The target is the vertebrate signal recognition particle 9 kDa protein: MTYIQNWEEFIKAAEKLCLSEAMKVRVVIKYRHCDGILAMKVTDDVVCLQYKTDQAQDVKKVEKFQNQLMRLMVSRESRSNLMETD

The starting binder is an antibody Fv: VH: QVQLQQSGPRLVRPSQTLSLTCAISGDSVSAIHSLWSWIRQSPSRGLEWLGRTYYFVNWLNDYAVSVKSRITVNPDTSRNQFTLQLNSVTPEDTALYYCARSQIENIFFGPLGFDYWGQGTLVTVSS VL: QSALTQPASVSGSPGQSITISCTGTSSEVGDLDDLNWYQQHPDKAPKVLLYEGSKRPSGVSSRFSGSKSGNTASLTISGLQAEDQADYHCSSETNFGTEVFGGGTKLTVL

Modelled complex:
Amino acid sequence: MTYIQNWEEFIKAAEKLCLSEAMKVRVVIKYRHCDGILAMKVTDDVVCLQYKTDQAQDVKKVEKFQNQLMRLMVSRESRSNLMETD
Amino acid sequence: QVQLQQSGPRLVRPSQTLSLTCAISGDSVSAIHSLWSWIRQSPSRGLEWLGRTYYFVNWLNDYAVSVKSRITVNPDTSRNQFTLQLNSVTPEDTALYYCARSQIENIFFGPLGFDYWGQGTLVTVSS
Amino acid sequence: QSALTQPASVSGSPGQSITISCTGTSSEVGDLDDLNWYQQHPDKAPKVLLYEGSKRPSGVSSRFSGSKSGNTASLTISGLQAEDQADYHCSSETNFGTEVFGGGTKLTVL
């Protein structure tokens, strides 16, 4: 499994994955208390994107990312009975 | 290059629905990373963002809390436009209404500001 | 009140530098890293001056600059000119994915 070091590269790859595998993407977020590492995984069970940080200021951008992904997940569930065209 | 052209009635009676249309040229209403908003302006309230529609995997909407129970913003891909519907209007909804585009670099970041605006439509709500 | 507060008016003489503030008054707007600034002349739509706090779109004069300290963002106009007389607005995305504007600031060039 490969860690993406740069945040902007990570979210760009995560966006691309959501565009191609919209119904299969899931997120796992883990916080390790012993060293303060926040690790993120975005996957469709084929591709796995990983990012980690020990910086306190990164919590806000991770929260924004999680909030937007949750909104996309709710939208996808609301439309699960409809075919996407385009 | 991008142009937004507004249309719709300028006079609406109280309790009716305010409906406006914004036609887009130079971009697509379904363009990824483009967000399509309605914003109004009055002397008493200044600029007030009302809501938006945008496409990412599915059509998404965000609405200001103040109007969330009354507003709908819809895309129309066949005509390359988007609409505002504001139900149950009162005289306090009298304002200059703008449509506007904002762009994002990534769906997980907020928009980069409103770079193109329609010409504005002054809507009066009165008997 | 709005989550973003601006002074109602500011004034300056040609050639001077002036600063317009925009203060976050609610936790919902965060640290203002994504704050935008707009210029609006009478009877015209607003025009974006700065985005992401300090970035200028193509065609915007380098006389316009942005900065932030704490919960207050500032727009600075150097070398003030008569055509800078306009209304100035700040805006930001909230933590809930909505947008808010400040109340606006009228700049008078004396």

The site spans two helical stretches of the target, E8 to L19 and K60 to R79, plus the loop residue E21. It combines nonpolar side chains, including I11, L19, F65 and L72, with charged ones such as E15, K64 and R71. Binder residues are marked HC (heavy chain) or LC (light chain), while target residues have no prefix. Numbering runs sequentially along each chain.

All structures and outcomes here come from computed predictions of the interface, with no experiment behind them. Each round makes its substitutions in the template, the best design up to that point.

## Round 1: LC N95I

LC N95, in CDR-L3, only grazes N67. With isoleucine there, the design is expected to be a stronger binder, and it becomes the template.

LC I95 rests against E63 and hydrogen bonds to N67 through its backbone. LC E93 gains a salt bridge to K64, and HC Y54 switches its hydrogen bond from R71 to Q68. The branched, nonpolar side chain may seat the loop better against this helix.

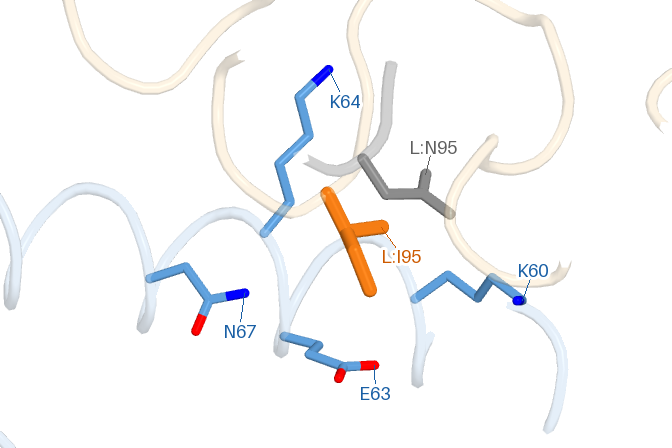
LC N95I beside K60, E63, K64 and N67, with the old side chain gray, the new one orange and target residues blue. In every panel, a dashed line is a polar contact in that particular model; only those that persist from model to model count as bonds in the text.

## Round 2: HC F109S

Serine replaces a CDR-H3 ring that lies against E8 and I11. The substitution is predicted to destabilize the complex and is not kept.

HC S109 makes only a glancing contact with Q68, and the binder shifts. LC D31 and LC D33 gain salt bridges to K60, but HC F56 leaves E15 and C18, HC Y54 loses its bond to Q68, and HC R52 nears the like-charged R71. In this template, the ring may help hold the binder's orientation.

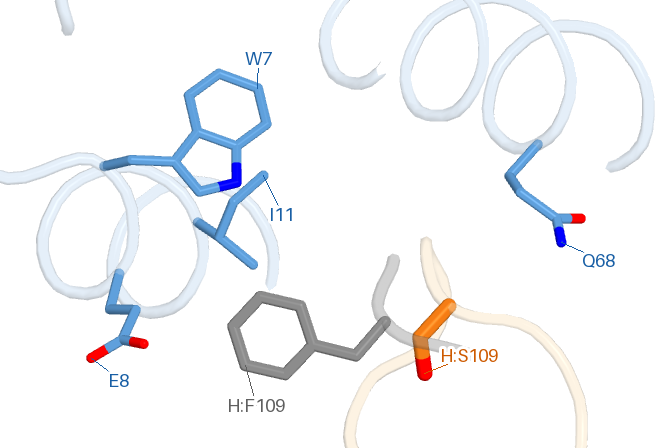
HC F109S with target residues W7, E8, I11 and Q68.

## Round 3: HC F108L

HC F108, also in CDR-H3, reaches both helices, touching I11, A14, E15, C18, F65, Q68 and L69. Leucine in its place is expected to reduce affinity sharply, so the template stands.

The variant cannot be placed reliably on the target, leaving its contacts unknown. Leucine is hydrophobic too, but probably lacks the size and flat shape to fill this space.

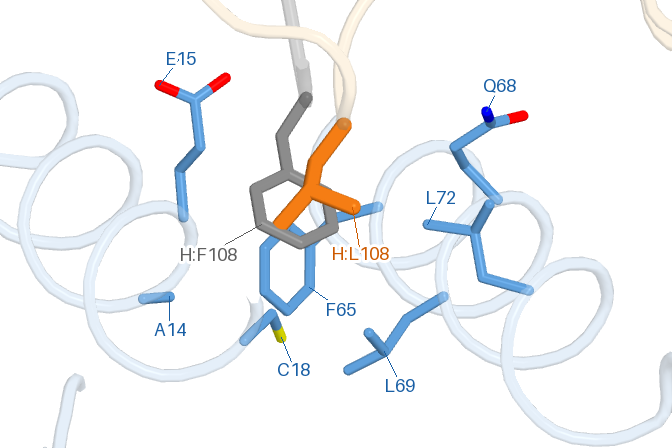
HC F108L among A14, E15, C18, F65, Q68, L69 and L72.

## Round 4: HC F108S

The same ring between the helices now gives way to a small, polar serine. This variant is expected to be a much weaker binder and is set aside.

Again, no dependable binding geometry emerges. Serine presumably leaves the nonpolar surface around A14, F65 and L69 uncovered.

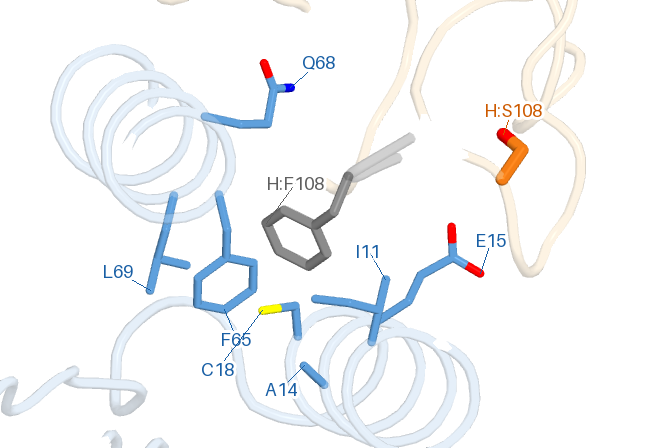
HC F108S laid onto the template's pose, with I11, A14, E15, C18, F65, Q68 and L69.

## Round 5: HC F56L and HC N106S

HC F56, in CDR-H2, contacts E15, C18, L19 and L72. HC N106, in CDR-H3, sits against I11 and E15 and hydrogen bonds to the I11 backbone. Changing them to leucine and serine is predicted to destabilize the complex greatly, and neither is carried forward.

The model is too uncertain to show new contacts. Both side chains shrink, which could cost packing or a hydrogen bond, but their effects cannot be separated.

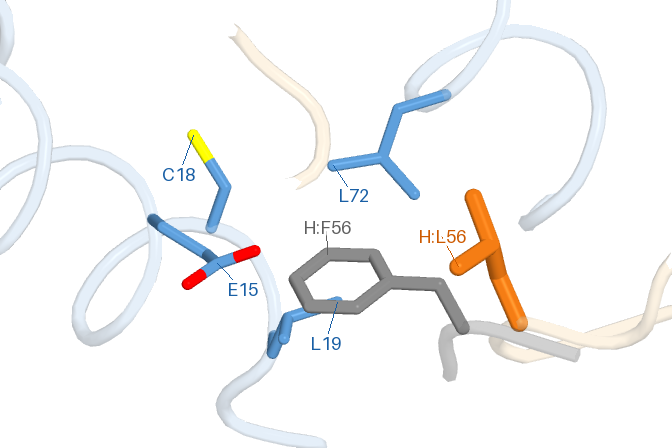
HC F56L with E15, C18, L19 and L72.

## Round 6: HC G110P

Proline replaces a CDR-H3 glycine that just brushes K64. Predicted affinity stays about the same, and the template keeps glycine.

HC P110 touches K64 just as lightly, while the salt bridge from LC D34 to K64 disappears. The loop appears to tolerate proline's restricted backbone here.

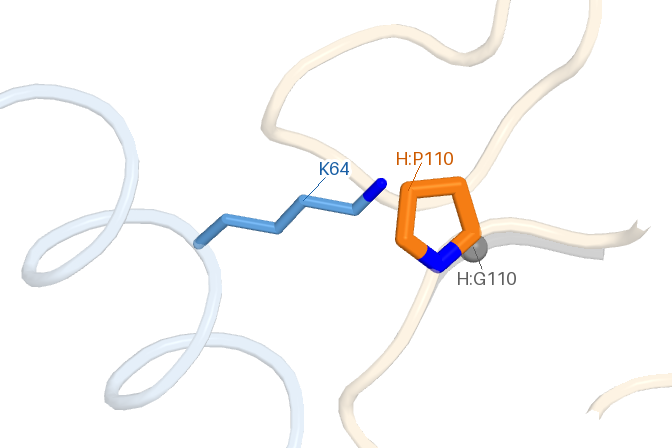
HC G110P next to K64.

## Round 7: LC D34Y

LC D34, in CDR-L1, forms a salt bridge with K64. Tyrosine at this position is expected to leave affinity essentially unchanged, and it is not adopted.

LC Y34 finds no lasting target contact, and HC V57 loses touch with R76. The salt bridge seems dispensable, perhaps because LC E93 also pairs with K64.

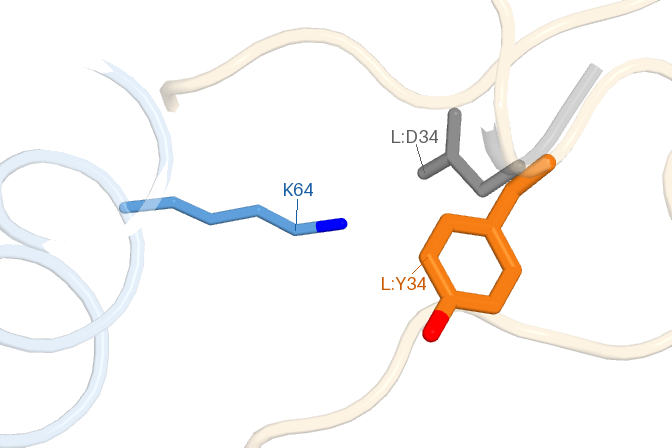
LC D34Y next to K64.

## Round 8: HC N106K and LC G97A

Lysine replaces HC N106, which contacts E15 and bonds to the I11 backbone, and alanine replaces LC G97, a CDR-L3 residue that skims R71. Together they are expected to reduce affinity severely, so both are dropped.

No trustworthy pose is available. Lysine may be too long for the asparagine's niche, or alanine may strain a loop that needs glycine. Both rounds that alter HC N106 fare badly, though neither isolates it.

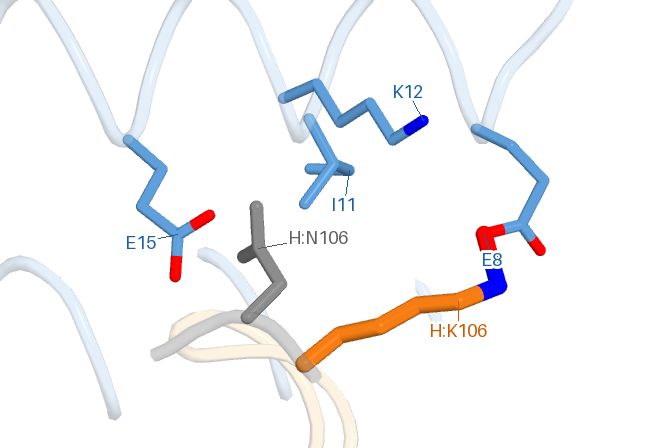
HC N106K with E8, I11, K12 and E15.

## Round 9: HC Y54Q

HC Y54, in CDR-H2, hydrogen bonds to Q68. The glutamine variant is expected to be a weaker binder, and tyrosine stays.

HC Q54 only just reaches R71. Packing is also lost between HC F109 and E8, and between LC E93 and K64. Glutamine can form hydrogen bonds, but the rigid ring probably positions its polar group better.

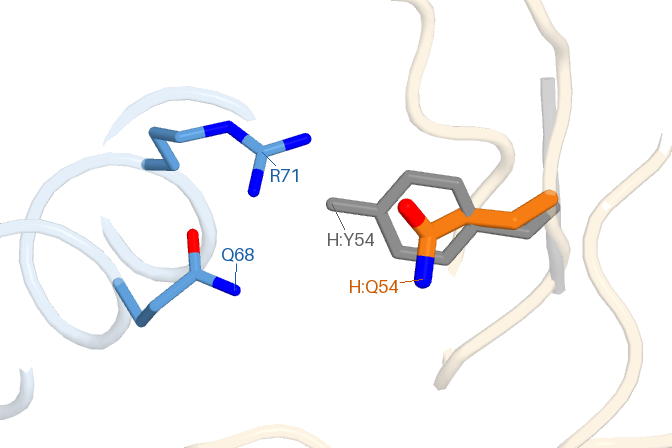
HC Y54Q with Q68 and R71.

## Round 10: HC L60S

Serine replaces a CDR-H2 leucine that leans on L72. This is predicted to destabilize the complex, and the template is unchanged.

HC S60 makes no consistent contact, and the binder moves. HC I107 picks up L19 and L72 and HC F109 meets W7, but HC Y54 loses Q68 and HC F56 loses E15 and C18. The contact between the two leucines likely helps anchor CDR-H2.

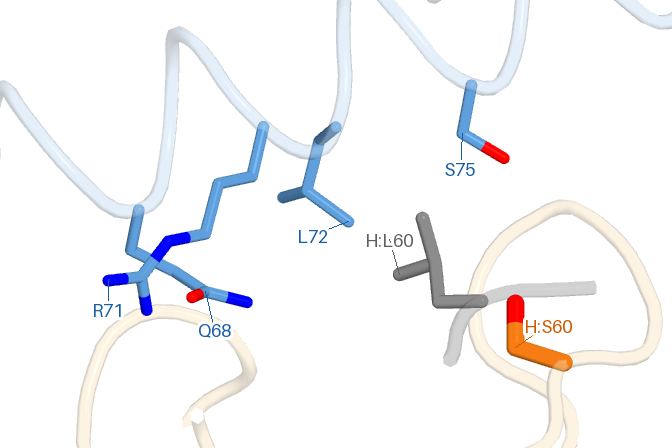
HC L60S with Q68, R71, L72 and S75.

## Round 11: HC H33Y

HC H33, in CDR-H1, lies against E15 and hydrogen bonds to it. Tyrosine here is expected to enhance affinity, and this variant becomes the template.

HC Y33 keeps both interactions. HC N106 gains a hydrogen bond to E15 and HC F109 reaches K12, while contacts lapse between HC I32 and L19, HC F56 and C18, and HC V57 and R76. The longer side chain may improve the arrangement around E15, though these mixed changes do not clearly explain the gain.

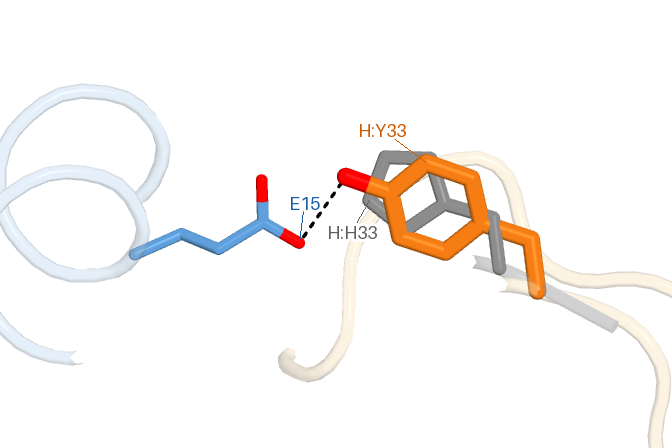
HC H33Y next to E15.

## Round 12: HC F108L

Leucine is tried again, now alongside HC Y33, where HC F108 still spans both helices from I11 and C18 to F65 and L69. The variant is expected to be a far weaker binder and is discarded.

Its placement is again unreliable. The repeat suggests that the need for the larger ring persists in the new template.

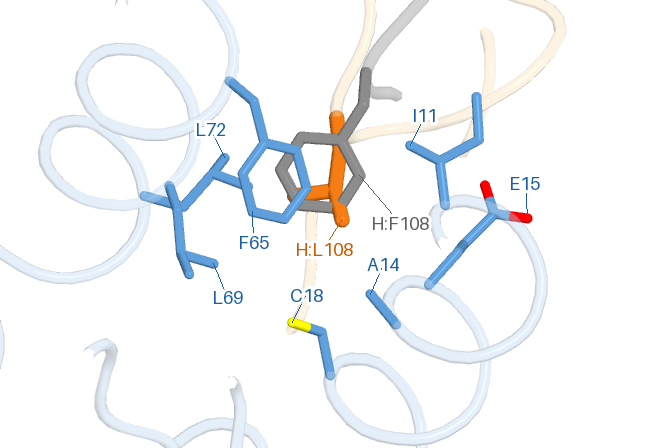
HC F108L among I11, A14, E15, C18, F65, L69 and L72.

## Round 13: HC G110P

HC G110, still in faint contact with K64, becomes proline in the current template. The complex is predicted to be about as stable as before, so the template stands.

The light touch on K64 remains, while HC I107 loses its packing against Q68 and LC D34 its salt bridge. Proline alone again seems merely tolerated.

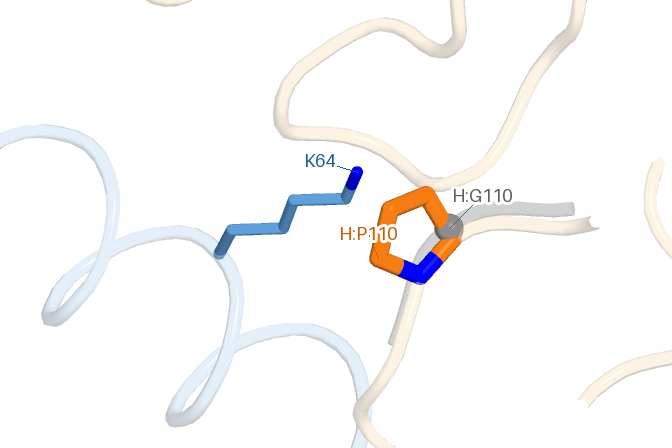
HC G110P with target residue K64.

## Round 14: HC I107P

HC I107, in CDR-H3, touches E15 and Q68, and its backbone hydrogen bonds to E15. Substituting proline is predicted to destabilize the complex severely, and isoleucine is retained.

The variant has no reliable pose to inspect. Proline lacks the backbone NH that could donate a hydrogen bond to E15, and it may also bend the loop next to HC F108.

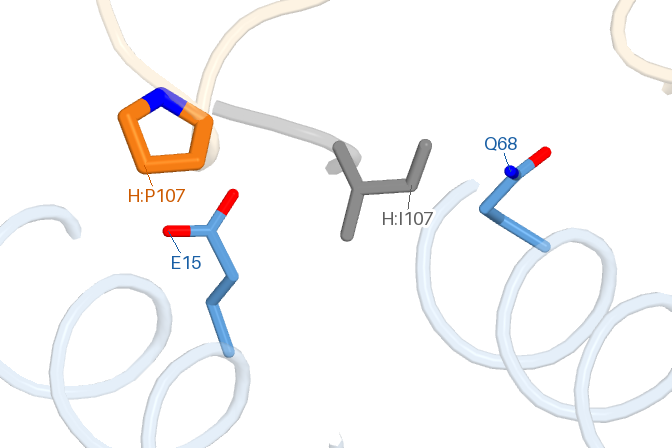
HC I107P laid onto the template's pose, with E15 and Q68.

## Round 15: HC F109S and HC G110P

Serine replaces HC F109, which now covers E8, I11 and K12, and proline replaces HC G110 at the edge of K64. The pair is expected to enhance affinity, and both enter the template.

HC S109 only grazes E8 and I11, as HC P110 does K64. HC N106 gains packing against I11 and a hydrogen bond to its backbone. HC I107 trades packing against Q68 for a backbone hydrogen bond to it, and LC D34 loses its salt bridge.

Proline may hold the loop in a shape that no longer needs the ring. However, serine alone is tested only before HC H33Y, so that substitution may also matter.

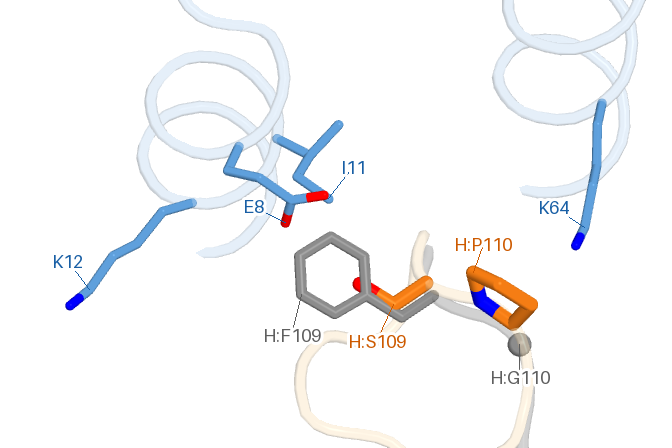
HC F109S and HC G110P with E8, I11, K12 and K64.

## The final design

The best design overall comes from round 15 and carries LC N95I, HC H33Y, HC F109S and HC G110P. Its interface is confidently modelled, and it is expected to be a much stronger binder than the start.

Its sequence is: VH: QVQLQQSGPRLVRPSQTLSLTCAISGDSVSAIYSLWSWIRQSPSRGLEWLGRTYYFVNWLNDYAVSVKSRITVNPDTSRNQFTLQLNSVTPEDTALYYCARSQIENIFSPPLGFDYWGQGTLVTVSS VL: QSALTQPASVSGSPGQSITISCTGTSSEVGDLDDLNWYQQHPDKAPKVLLYEGSKRPSGVSSRFSGSKSGNTASLTISGLQAEDQADYHCSSETIFGTEVFGGGTKLTVL

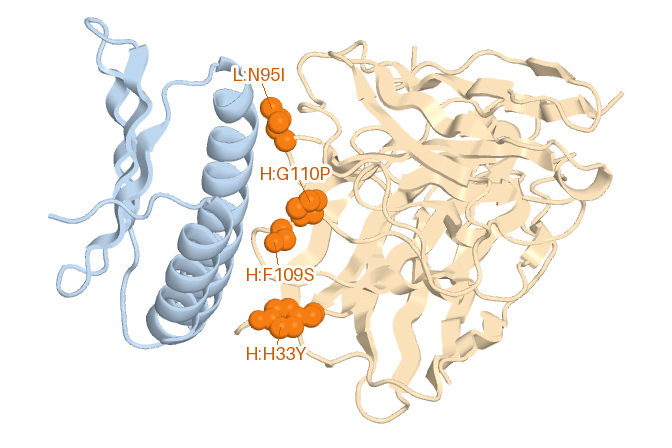
The whole final complex, with the target pale blue, the binder pale orange and side chains that differ from the start as orange spheres.

## What this target wants

Above all, the predictions favor a large aromatic side chain at HC 108, bridging the two helices. Beside it, they favor a residue at HC 107 whose backbone can bond to E15, and tyrosine over histidine at HC 33 against that same glutamate. Nonpolar side chains suit HC 60, on L72, and LC 95, near E63. Tyrosine is preferred to glutamine at HC 54, although it is not among the final contacts. HC F56 and HC N106 look worth keeping, on the evidence of paired substitutions only.

The predictions argue against shrinking HC F108, placing proline at HC 107 or putting serine at HC 60. The LC D34 salt bridge appears optional. Serine at HC 109 is favored only in the design that also has HC P110 and HC Y33, so those three are best carried together.